Target, mesenchymal stem cell protein DSCD75 from Moraxellaceae: MVVAGSTIQYRKRIRAFEKVTLKTKIVGIDARWMYIEQSMWVKGKPCSSALLRTGVTEGGRVIDTSRVLTALGQSEWELPPTGYVAEWIVSDADRPWPPVA

Starting antibody Fv, numbered sequentially along each chain: VH: QVQLVQSGAEVKKPGSSVKVSCKASGGSSGIYASSWVRQAPGQGLEWMGGIVPIIAFTNYAQKFQGRVTITADESTSTAYMELSSLRSEDTAVYYCARTEGESLLKPKGSGGALPIWGQGTTVTVSS VL: QSALTQPASVSASPGQSITISCTGTSSDVGLIKKISWYQQHPGKAPKLLIFDVSKRPSGVSHRFSGSKSGNTASLTISGLQAEDEADYYCASLGKNFAWVFGTGTKVTVL

Folding the sequences together gives this model.
Amino acid sequence: MVVAGSTIQYRKRIRAFEKVTLKTKIVGIDARWMYIEQSMWVKGKPCSSALLRTGVTEGGRVIDTSRVLTALGQSEWELPPTGYVAEWIVSDADRPWPPVA
Amino acid sequence: QVQLVQSGAEVKKPGSSVKVSCKASGGSSGIYASSWVRQAPGQGLEWMGGIVPIIAFTNYAQKFQGRVTITADESTSTAYMELSSLRSEDTAVYYCARTEGESLLKPKGSGGALPIWGQGTTVTVSS
Amino acid sequence: QSALTQPASVSASPGQSITISCTGTSSDVGLIKKISWYQQHPGKAPKLLIFDVSKRPSGVSHRFSGSKSGNTASLTISGLQAEDEADYYCASLGKNFAWVFGTGTKVTVL
Repeated sequence: MVVAGSTIQYRKRIRAFEKVTLKTKIVGIDARWMYIEQSMWVKGKPCSSALLRTGVTEGGRVIDTSRVLTALGQSEWELPPTGYVAEWIVSDADRPWPPVA
Repeated sequence: QVQLVQSGAEVKKPGSSVKVSCKASGGSSGIYASSWVRQAPGQGLEWMGGIVPIIAFTNYAQKFQGRVTITADESTSTAYMELSSLRSEDTAVYYCARTEGESLLKPKGSGGALPIWGQGTTVTVSS
Repeated sequence: QSALTQPASVSASPGQSITISCTGTSSDVGLIKKISWYQQHPGKAPKLLIFDVSKRPSGVSHRFSGSKSGNTASLTISGLQAEDEADYYCASLGKNFAWVFGTGTKVTVL
């Protein structure tokens, strides 16, 4: 598995030794990437939220998501990116490589 | 021929936590999903949550959200389920179960069934 | 509201056939398409009998068969034997890798 990109929102400070609950949800799937939201919660209140672009690898290559879903019994699951996920994909695709700075 | 071997029976006091392990053996390779299912005495099977280790994805049944944590250690082929704030009604047999591992180069779609079950771990919660 | 409803019990004499139903709610239109069936003897882990509605794993008797119609999956046990006395569960994998188990059926061989 690789993380090909991420964006994170921090809304509430988490203090040392607090019990943090991590919640994970798949929020978009395109041909190559699974987009995962991971959020951190303390005492039932959200503190941060990350959106991750993740890819499954085998033999050093990113495997098409259709093969991943088929293997996991989710082959009929369609979850095209929409809303903020779709907007992030578009904006992130315009980031220069090599970096400008 | 993947086999799942779970940790031994446990007796716990109310308010404590339990962590059950589930070790896979028999040359398991490929992509799989692992689930934890419990069964209280005289009751049916109840899905608690699961993990897809390769994508670091977990999901929990709403009933257990906030009390259950499921993890996997791919280096030891071991999954774990920890249930906190134990109550007497958490007395049950806890099973790990998983899909058959598949190569992503030739997926067969076997992930829609749970052919592989551990032997179960009895957890008794009493004062 | 994801639920798979089964009859609480079914009984029959040796040699007879029984059918166990597994009915989904209208809100889970995809669950029945991928139903699997599990047998559980007392004190034992569940054992997979049928997957993908009607397919048998190797080593499972041909006396077990599965089918579906509409929003109901069915497990049929033909030529009932004493060893078939057990609990039977249907199950299906929903979205987000979440399993839904049926309510369970106790089969009694008279």

All structures and binding outcomes here come from prediction, not measurement.

## Mutant 1

With VH I31R, S110P and G111H, the mutant comes out behind the starting template in the prediction. In CDR-H1, arginine gives up isoleucine's hydrophobic contact with target L72. In CDR-H3, VH H111 still hydrogen-bonds to target A71, but glycine's backbone-to-backbone pairing is gone. Either loss could contribute.

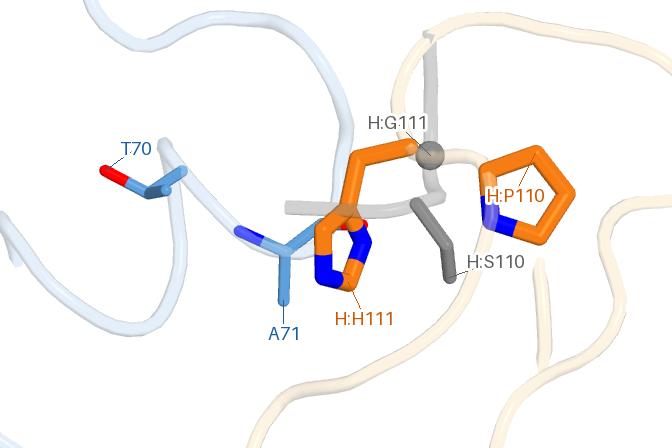
VH G111H and S110P near target T70 and A71, with old side chains gray, new ones orange and target residues blue. Here and below, any dashes link polar atoms that lie close in one sampled model; the text follows the consensus of the predictions, so the two can differ.

## Mutant 2

VH E102W and S110L with VL G94S fall behind in the prediction. VH W102 reaches target I63 as well as A71, and VL S94 keeps the backbone hydrogen bond to target Q74. However, VH F57 leaves target strand residues T24 and K25, and VH L104 leaves target V68, which may outweigh the added packing.

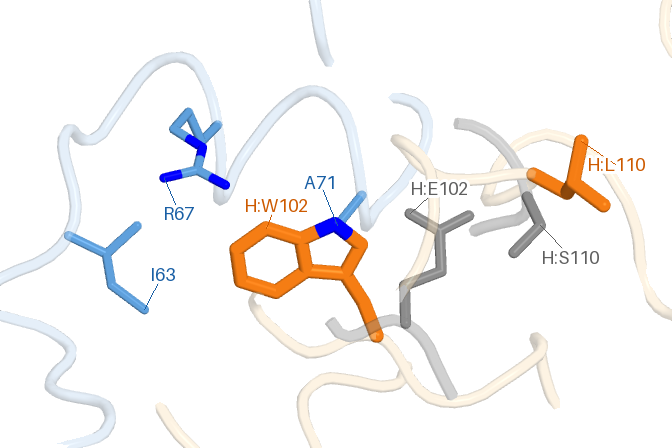
VH E102W and S110L with target I63, R67 and A71.

## Mutant 3

The prediction puts VH Y32E, T58Y and P107V behind the template. VH P107 in CDR-H3 rests against the target helix at R67, T70 and A71, whereas valine makes no lasting contact. Proline's rigid ring may hold the loop there, although VH E32 also loses a marginal contact with target L72.

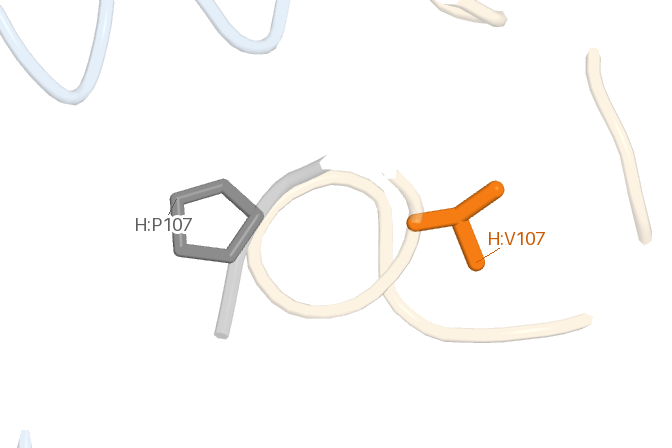
VH P107V, with the old binder overlaid on the new pose.

## Mutant 4

VH Y32L, L105Q and S110W come out behind in the prediction. VH L32 gains packing against target A71 and L72, and VH Q105 hydrogen-bonds to target E58. The backbone bonds from VH 105 to target R67 and from VH G111 to target A71 disappear, so the new contacts may not repay a looser hold on the helix.

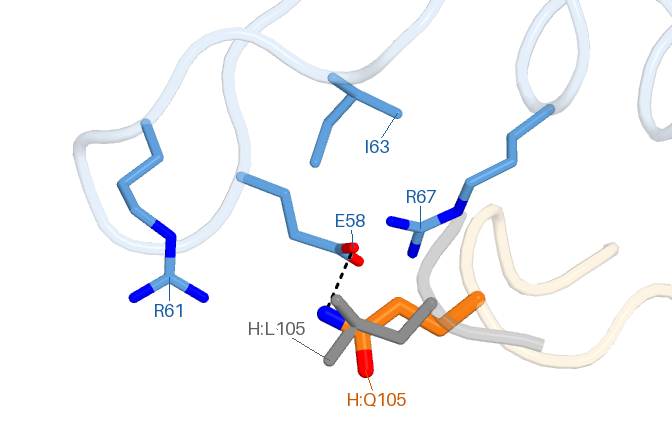
VH L105Q among target E58, R61, I63 and R67.

## Mutant 5

VL I32G comes out about level in the prediction and is not retained. Neither residue at this CDR-L1 position makes a stable target contact, consistent with a dispensable side chain.

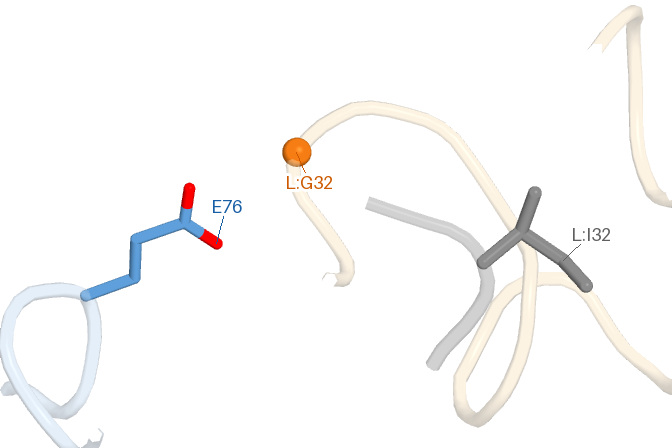
VL I32G, shown with target E76.

## Mutant 6

VH L104V roughly ties with the template in the prediction and is not adopted. The shorter CDR-H3 side chain keeps target I63 and V68 but no longer reaches V56. Backbone bonds from this position to target E58 and from VH G111 to target A71 also go, suggesting that neither is essential.

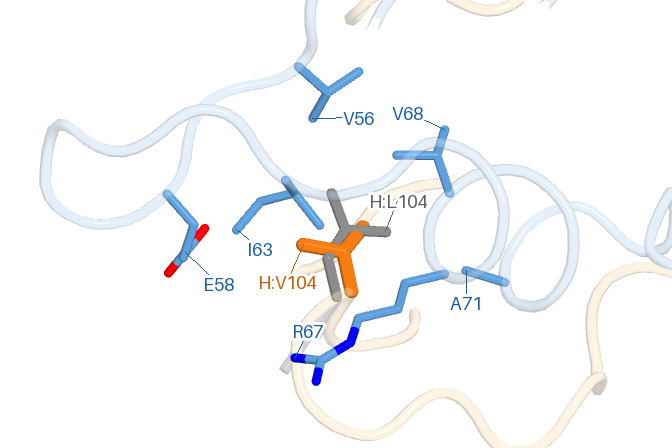
VH L104V facing target V56, E58, I63 and V68.

## Mutant 7

Combining VH E102S and L104F with VL N96P leaves the mutant behind in the prediction. VH F104 spreads onto target R67 and A71 but loses the backbone bond to E58. VH S102 only grazes target A71, and VH F57 loses target T24 and K25. The broader aromatic contact apparently does not offset the other changes.

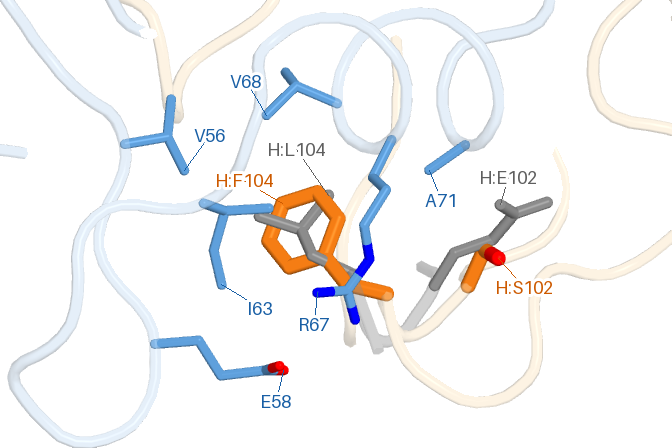
VH L104F and E102S with target V56, I63, V68 and A71.

## Mutant 8

VH I31L and G111L with VL L93F trail the template in the prediction. VH L31 and VL F93 keep their predecessors' partners. VH L111 covers target A71, L72 and G73, while VH P107 loses all its packing on the helix. A bulky residue replacing glycine may push this part of CDR-H3 away.

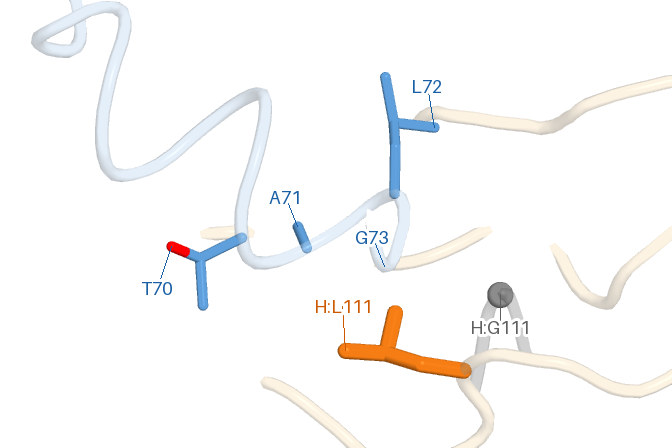
VH G111L beside target T70, A71, L72 and G73.

## Mutant 9

VH A56G, S103T and L104G finish about level in the prediction, leaving the template unchanged. CDR-H3 loses its hydrogen bonds to target E58 and leucine's packing against target V56, I63 and V68. VH I31 picks up target V68 and A71, which may compensate.

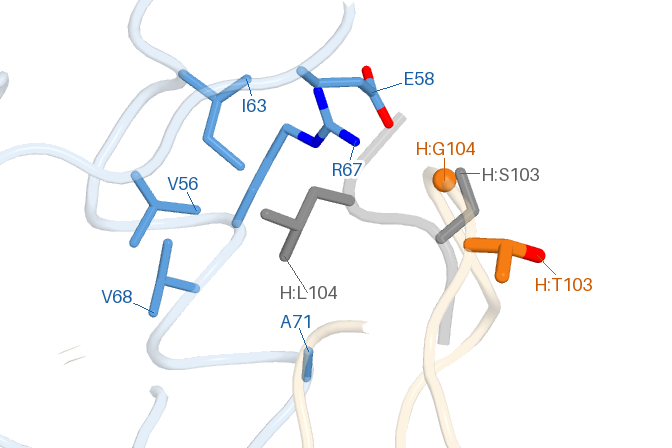
VH L104G and S103T with target V56, E58, I63 and V68.

## Mutant 10

VH I55D comes out ahead in the prediction and becomes the template. Isoleucine at this CDR-H2 position lies against target M34; aspartate instead contacts target M1 and I36 and hydrogen-bonds to Q38, whose amide can donate to a carboxylate. Neighbouring VH I54 takes over target M34 and adds L72. The gain plausibly comes from a new polar bond with hydrophobic cover preserved.

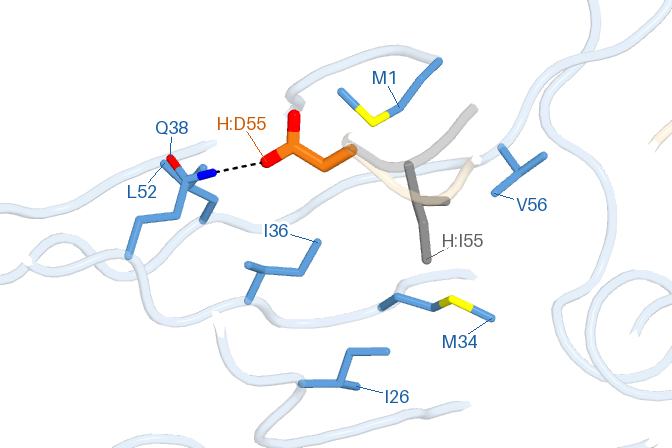
VH I55D among target M1, M34, I36 and Q38.

## Mutant 11

VH L105D and G111A with VL L93P land far behind the new template in the prediction. The pose shifts, and although VH A111 meets target L72, hydrogen bonds to target Q38, E58 and R67 are lost. VL P93 retains little contact with target G73. Proline may distort CDR-L3, but its effect is not isolated.

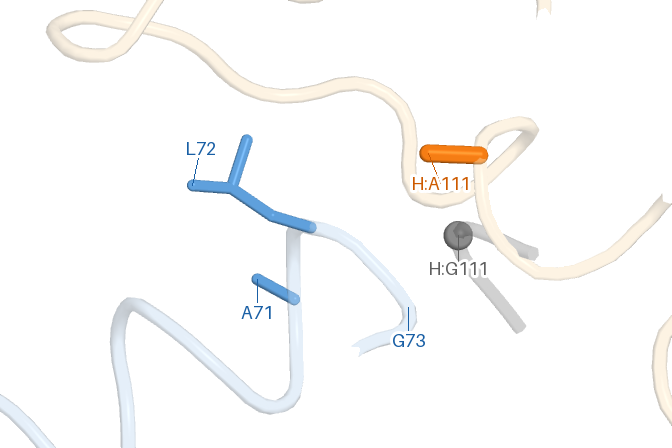
VH G111A beside target A71, L72 and G73.

## Mutant 12

The prediction places VH G112T with VL N96L and F97I far behind. VH T112 and VL L96 preserve the earlier contacts. In CDR-L3, VL F97 lies against target L72, Q74 and W77, whereas isoleucine only brushes Q74. Losing the aromatic ring is a likely cause, though CDR-H2 also loses its bond to target Q38.

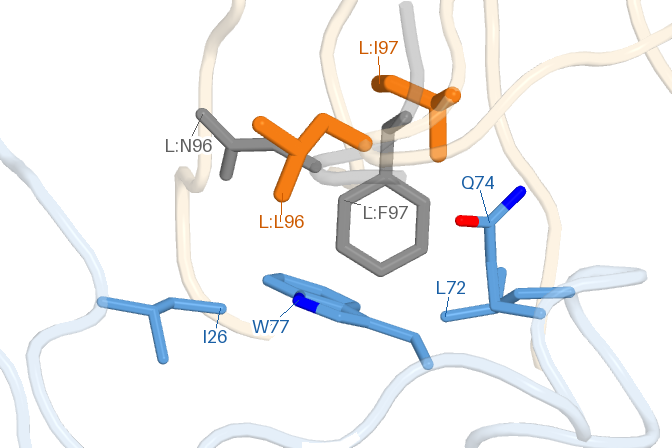
VL F97I and N96L with target I26, L72, Q74 and W77.

## Mutant 13

VH P107L with VL N96S and F97W comes out far behind in the prediction. In the template, these positions contact both the target helix and the loop carrying target Q74 and W77. The mutant cannot be placed reliably on the target, so no new contacts are available to explain the result.

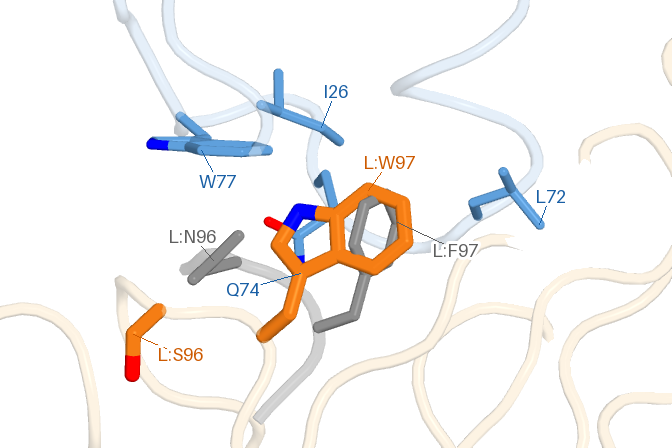
VL F97W and N96S, overlaid on the template's pose, with target I26, L72, Q74 and W77.

## Mutant 14

VL G94H, K95A and F97W move ahead in the prediction, and all three are carried forward. VL W97 keeps phenylalanine's partners, adds target I26 and L69, and hydrogen-bonds to the backbone of target L72, as an indole NH can. VL H94 and A95 maintain contact with target Q74 and W77, respectively. Tryptophan may help, but it is not tested alone and also occurs in mutant 13.

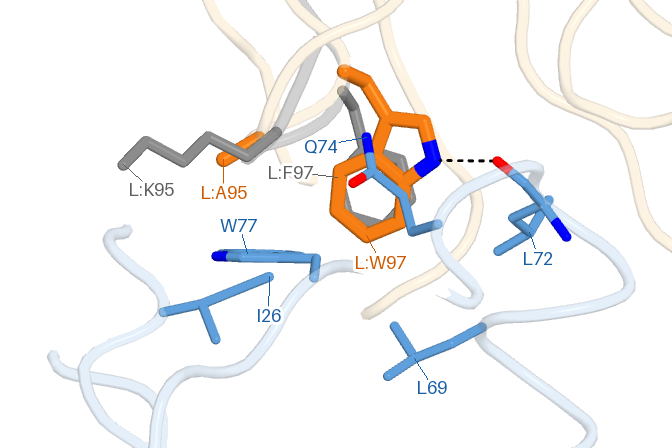
VL F97W and K95A with target I26, L69, L72, Q74 and W77.

## Mutant 15

With VH D55T and L104T plus VL L93F, the mutant drops behind in the prediction. VH T55 touches target M1 but lacks the bond to Q38, and VH I54 leaves target M34 and L72. VH T104 still engages target E58, I63 and V68, and VL F93 adds target Q74, making CDR-H2 the likelier source of the deficit.

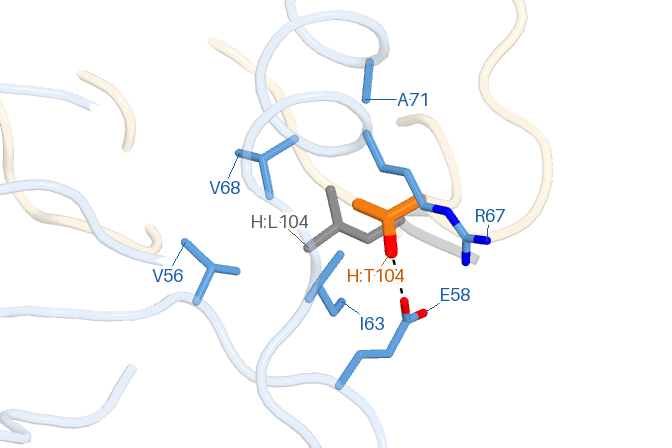
VH L104T facing target E58, I63 and V68.

## Mutant 16

VH E102S alone falls far behind in the prediction. Serine contacts target A71 just as glutamate does, so the local contacts do not explain the drop. Further away, VH I54 loses target M34 and L72, and VH D55 loses its bond to target Q38, suggesting an indirect effect on CDR-H2.

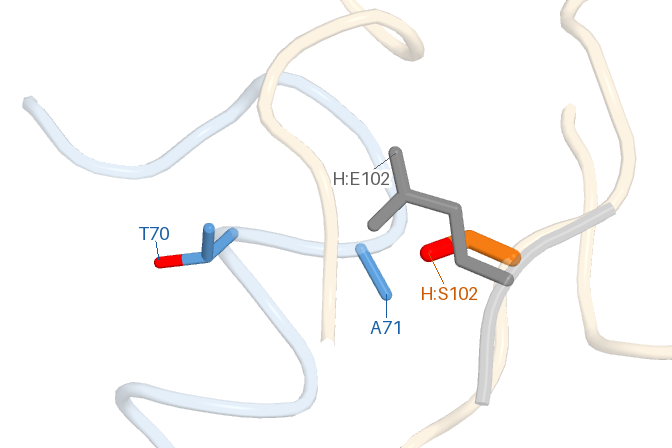
VH E102S near target T70 and A71.

## Mutant 17

VH D55L and L105D with the reversion VL W97F come out ahead in the prediction and form the next template. VH L55 exchanges the bond to target Q38 for nonpolar contact with M34, while VH V52 and I54 regain target L72 and V56. The backbone bond to target R67 passes from VH 105 to VH L104. VL F97 gives up target L69 and the bond to L72. Hydrophobic repacking of CDR-H2 may explain the gain, but the mutations are not separated.

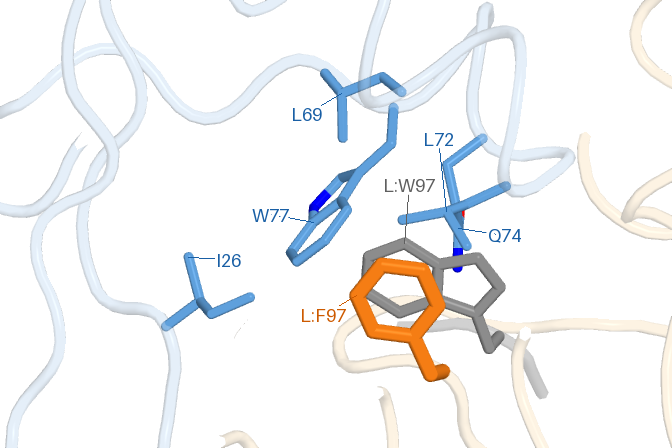
VL W97F with target I26, L69, L72, Q74 and W77.

## Mutant 18

The prediction puts VH E102S and G111A with VL V29K ahead, and all three are kept. VH S102 adds a hydrogen bond to the backbone of target A71, and the methyl of VH A111 meets target L72, which glycine only skims. VH L55 also reaches target L72, while VL K29 makes no stable contact. The contrast with mutant 16 suggests that serine depends on its surroundings, possibly VH L55 or A111.

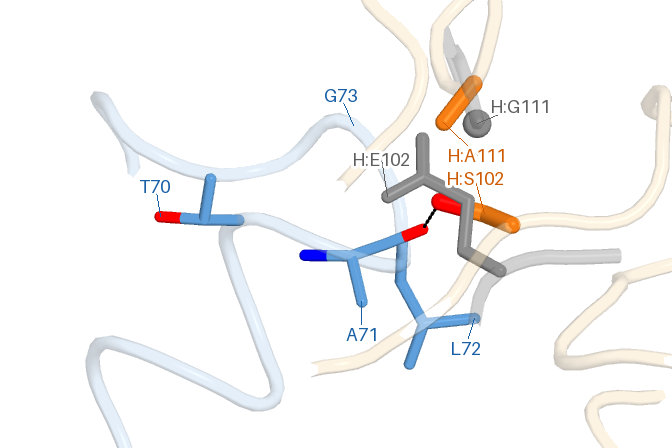
VH G111A and E102S beside target T70, A71, L72 and G73.

## Resulting design

Mutant 18 is the best design overall and comes out far ahead of the start in the prediction: VH: QVQLVQSGAEVKKPGSSVKVSCKASGGSSGIYASSWVRQAPGQGLEWMGGIVPILAFTNYAQKFQGRVTITADESTSTAYMELSSLRSEDTAVYYCARTEGSSLDKPKGSAGALPIWGQGTTVTVSS VL: QSALTQPASVSASPGQSITISCTGTSSDKGLIKKISWYQQHPGKAPKLLIFDVSKRPSGVSHRFSGSKSGNTASLTISGLQAEDEADYYCASLHANFAWVFGTGTKVTVL

It carries VH I55L, E102S, L105D and G111A, and VL V29K, G94H and K95A. In its confidently modelled interface, VH D105 forms a salt bridge with target R67, and VL N96 hydrogen-bonds to the backbone of target I26.

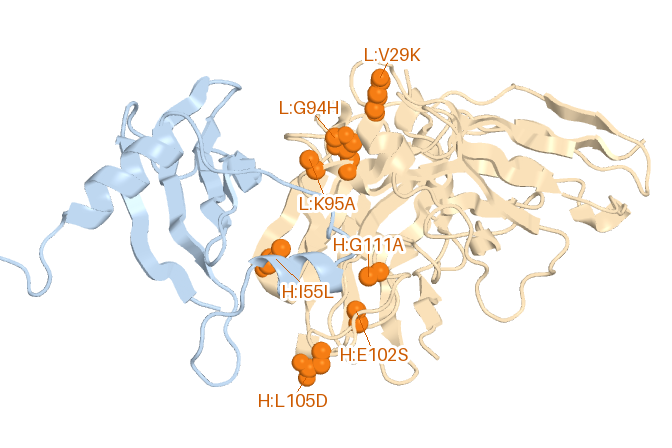
The final complex, with the target pale blue, the binder pale orange and side chains that differ from the start as orange spheres.

## What the predictions favor

The predictions favor hydrophobic cover around target A71 and L72, supplied by VH I31, V52, L55 and A111. They also favor an aromatic residue at VL 97 among target I26, L72, Q74 and W77, where both phenylalanine and tryptophan appear in improved designs. The best design keeps VH F57 on target T24 to I26, VH P107 on the helix, and the VL 94 backbone bonded to target Q74.

VH 55 can use leucine against target M34 or aspartate toward target Q38. VH 104 tolerates valine and, in combination, glycine. Serine at VH 102, aspartate at VH 105 and alanine at VH 111 suit the helix in the final setting, but each also appears in a mutant predicted to be far behind.

Changes to avoid include removing the ring at VL 97, replacing VH P107 or VL L93, placing arginine at VH 31, and adding bulk at VH 110 or 111. These warnings are inferences, since each comes from mutants carrying several mutations.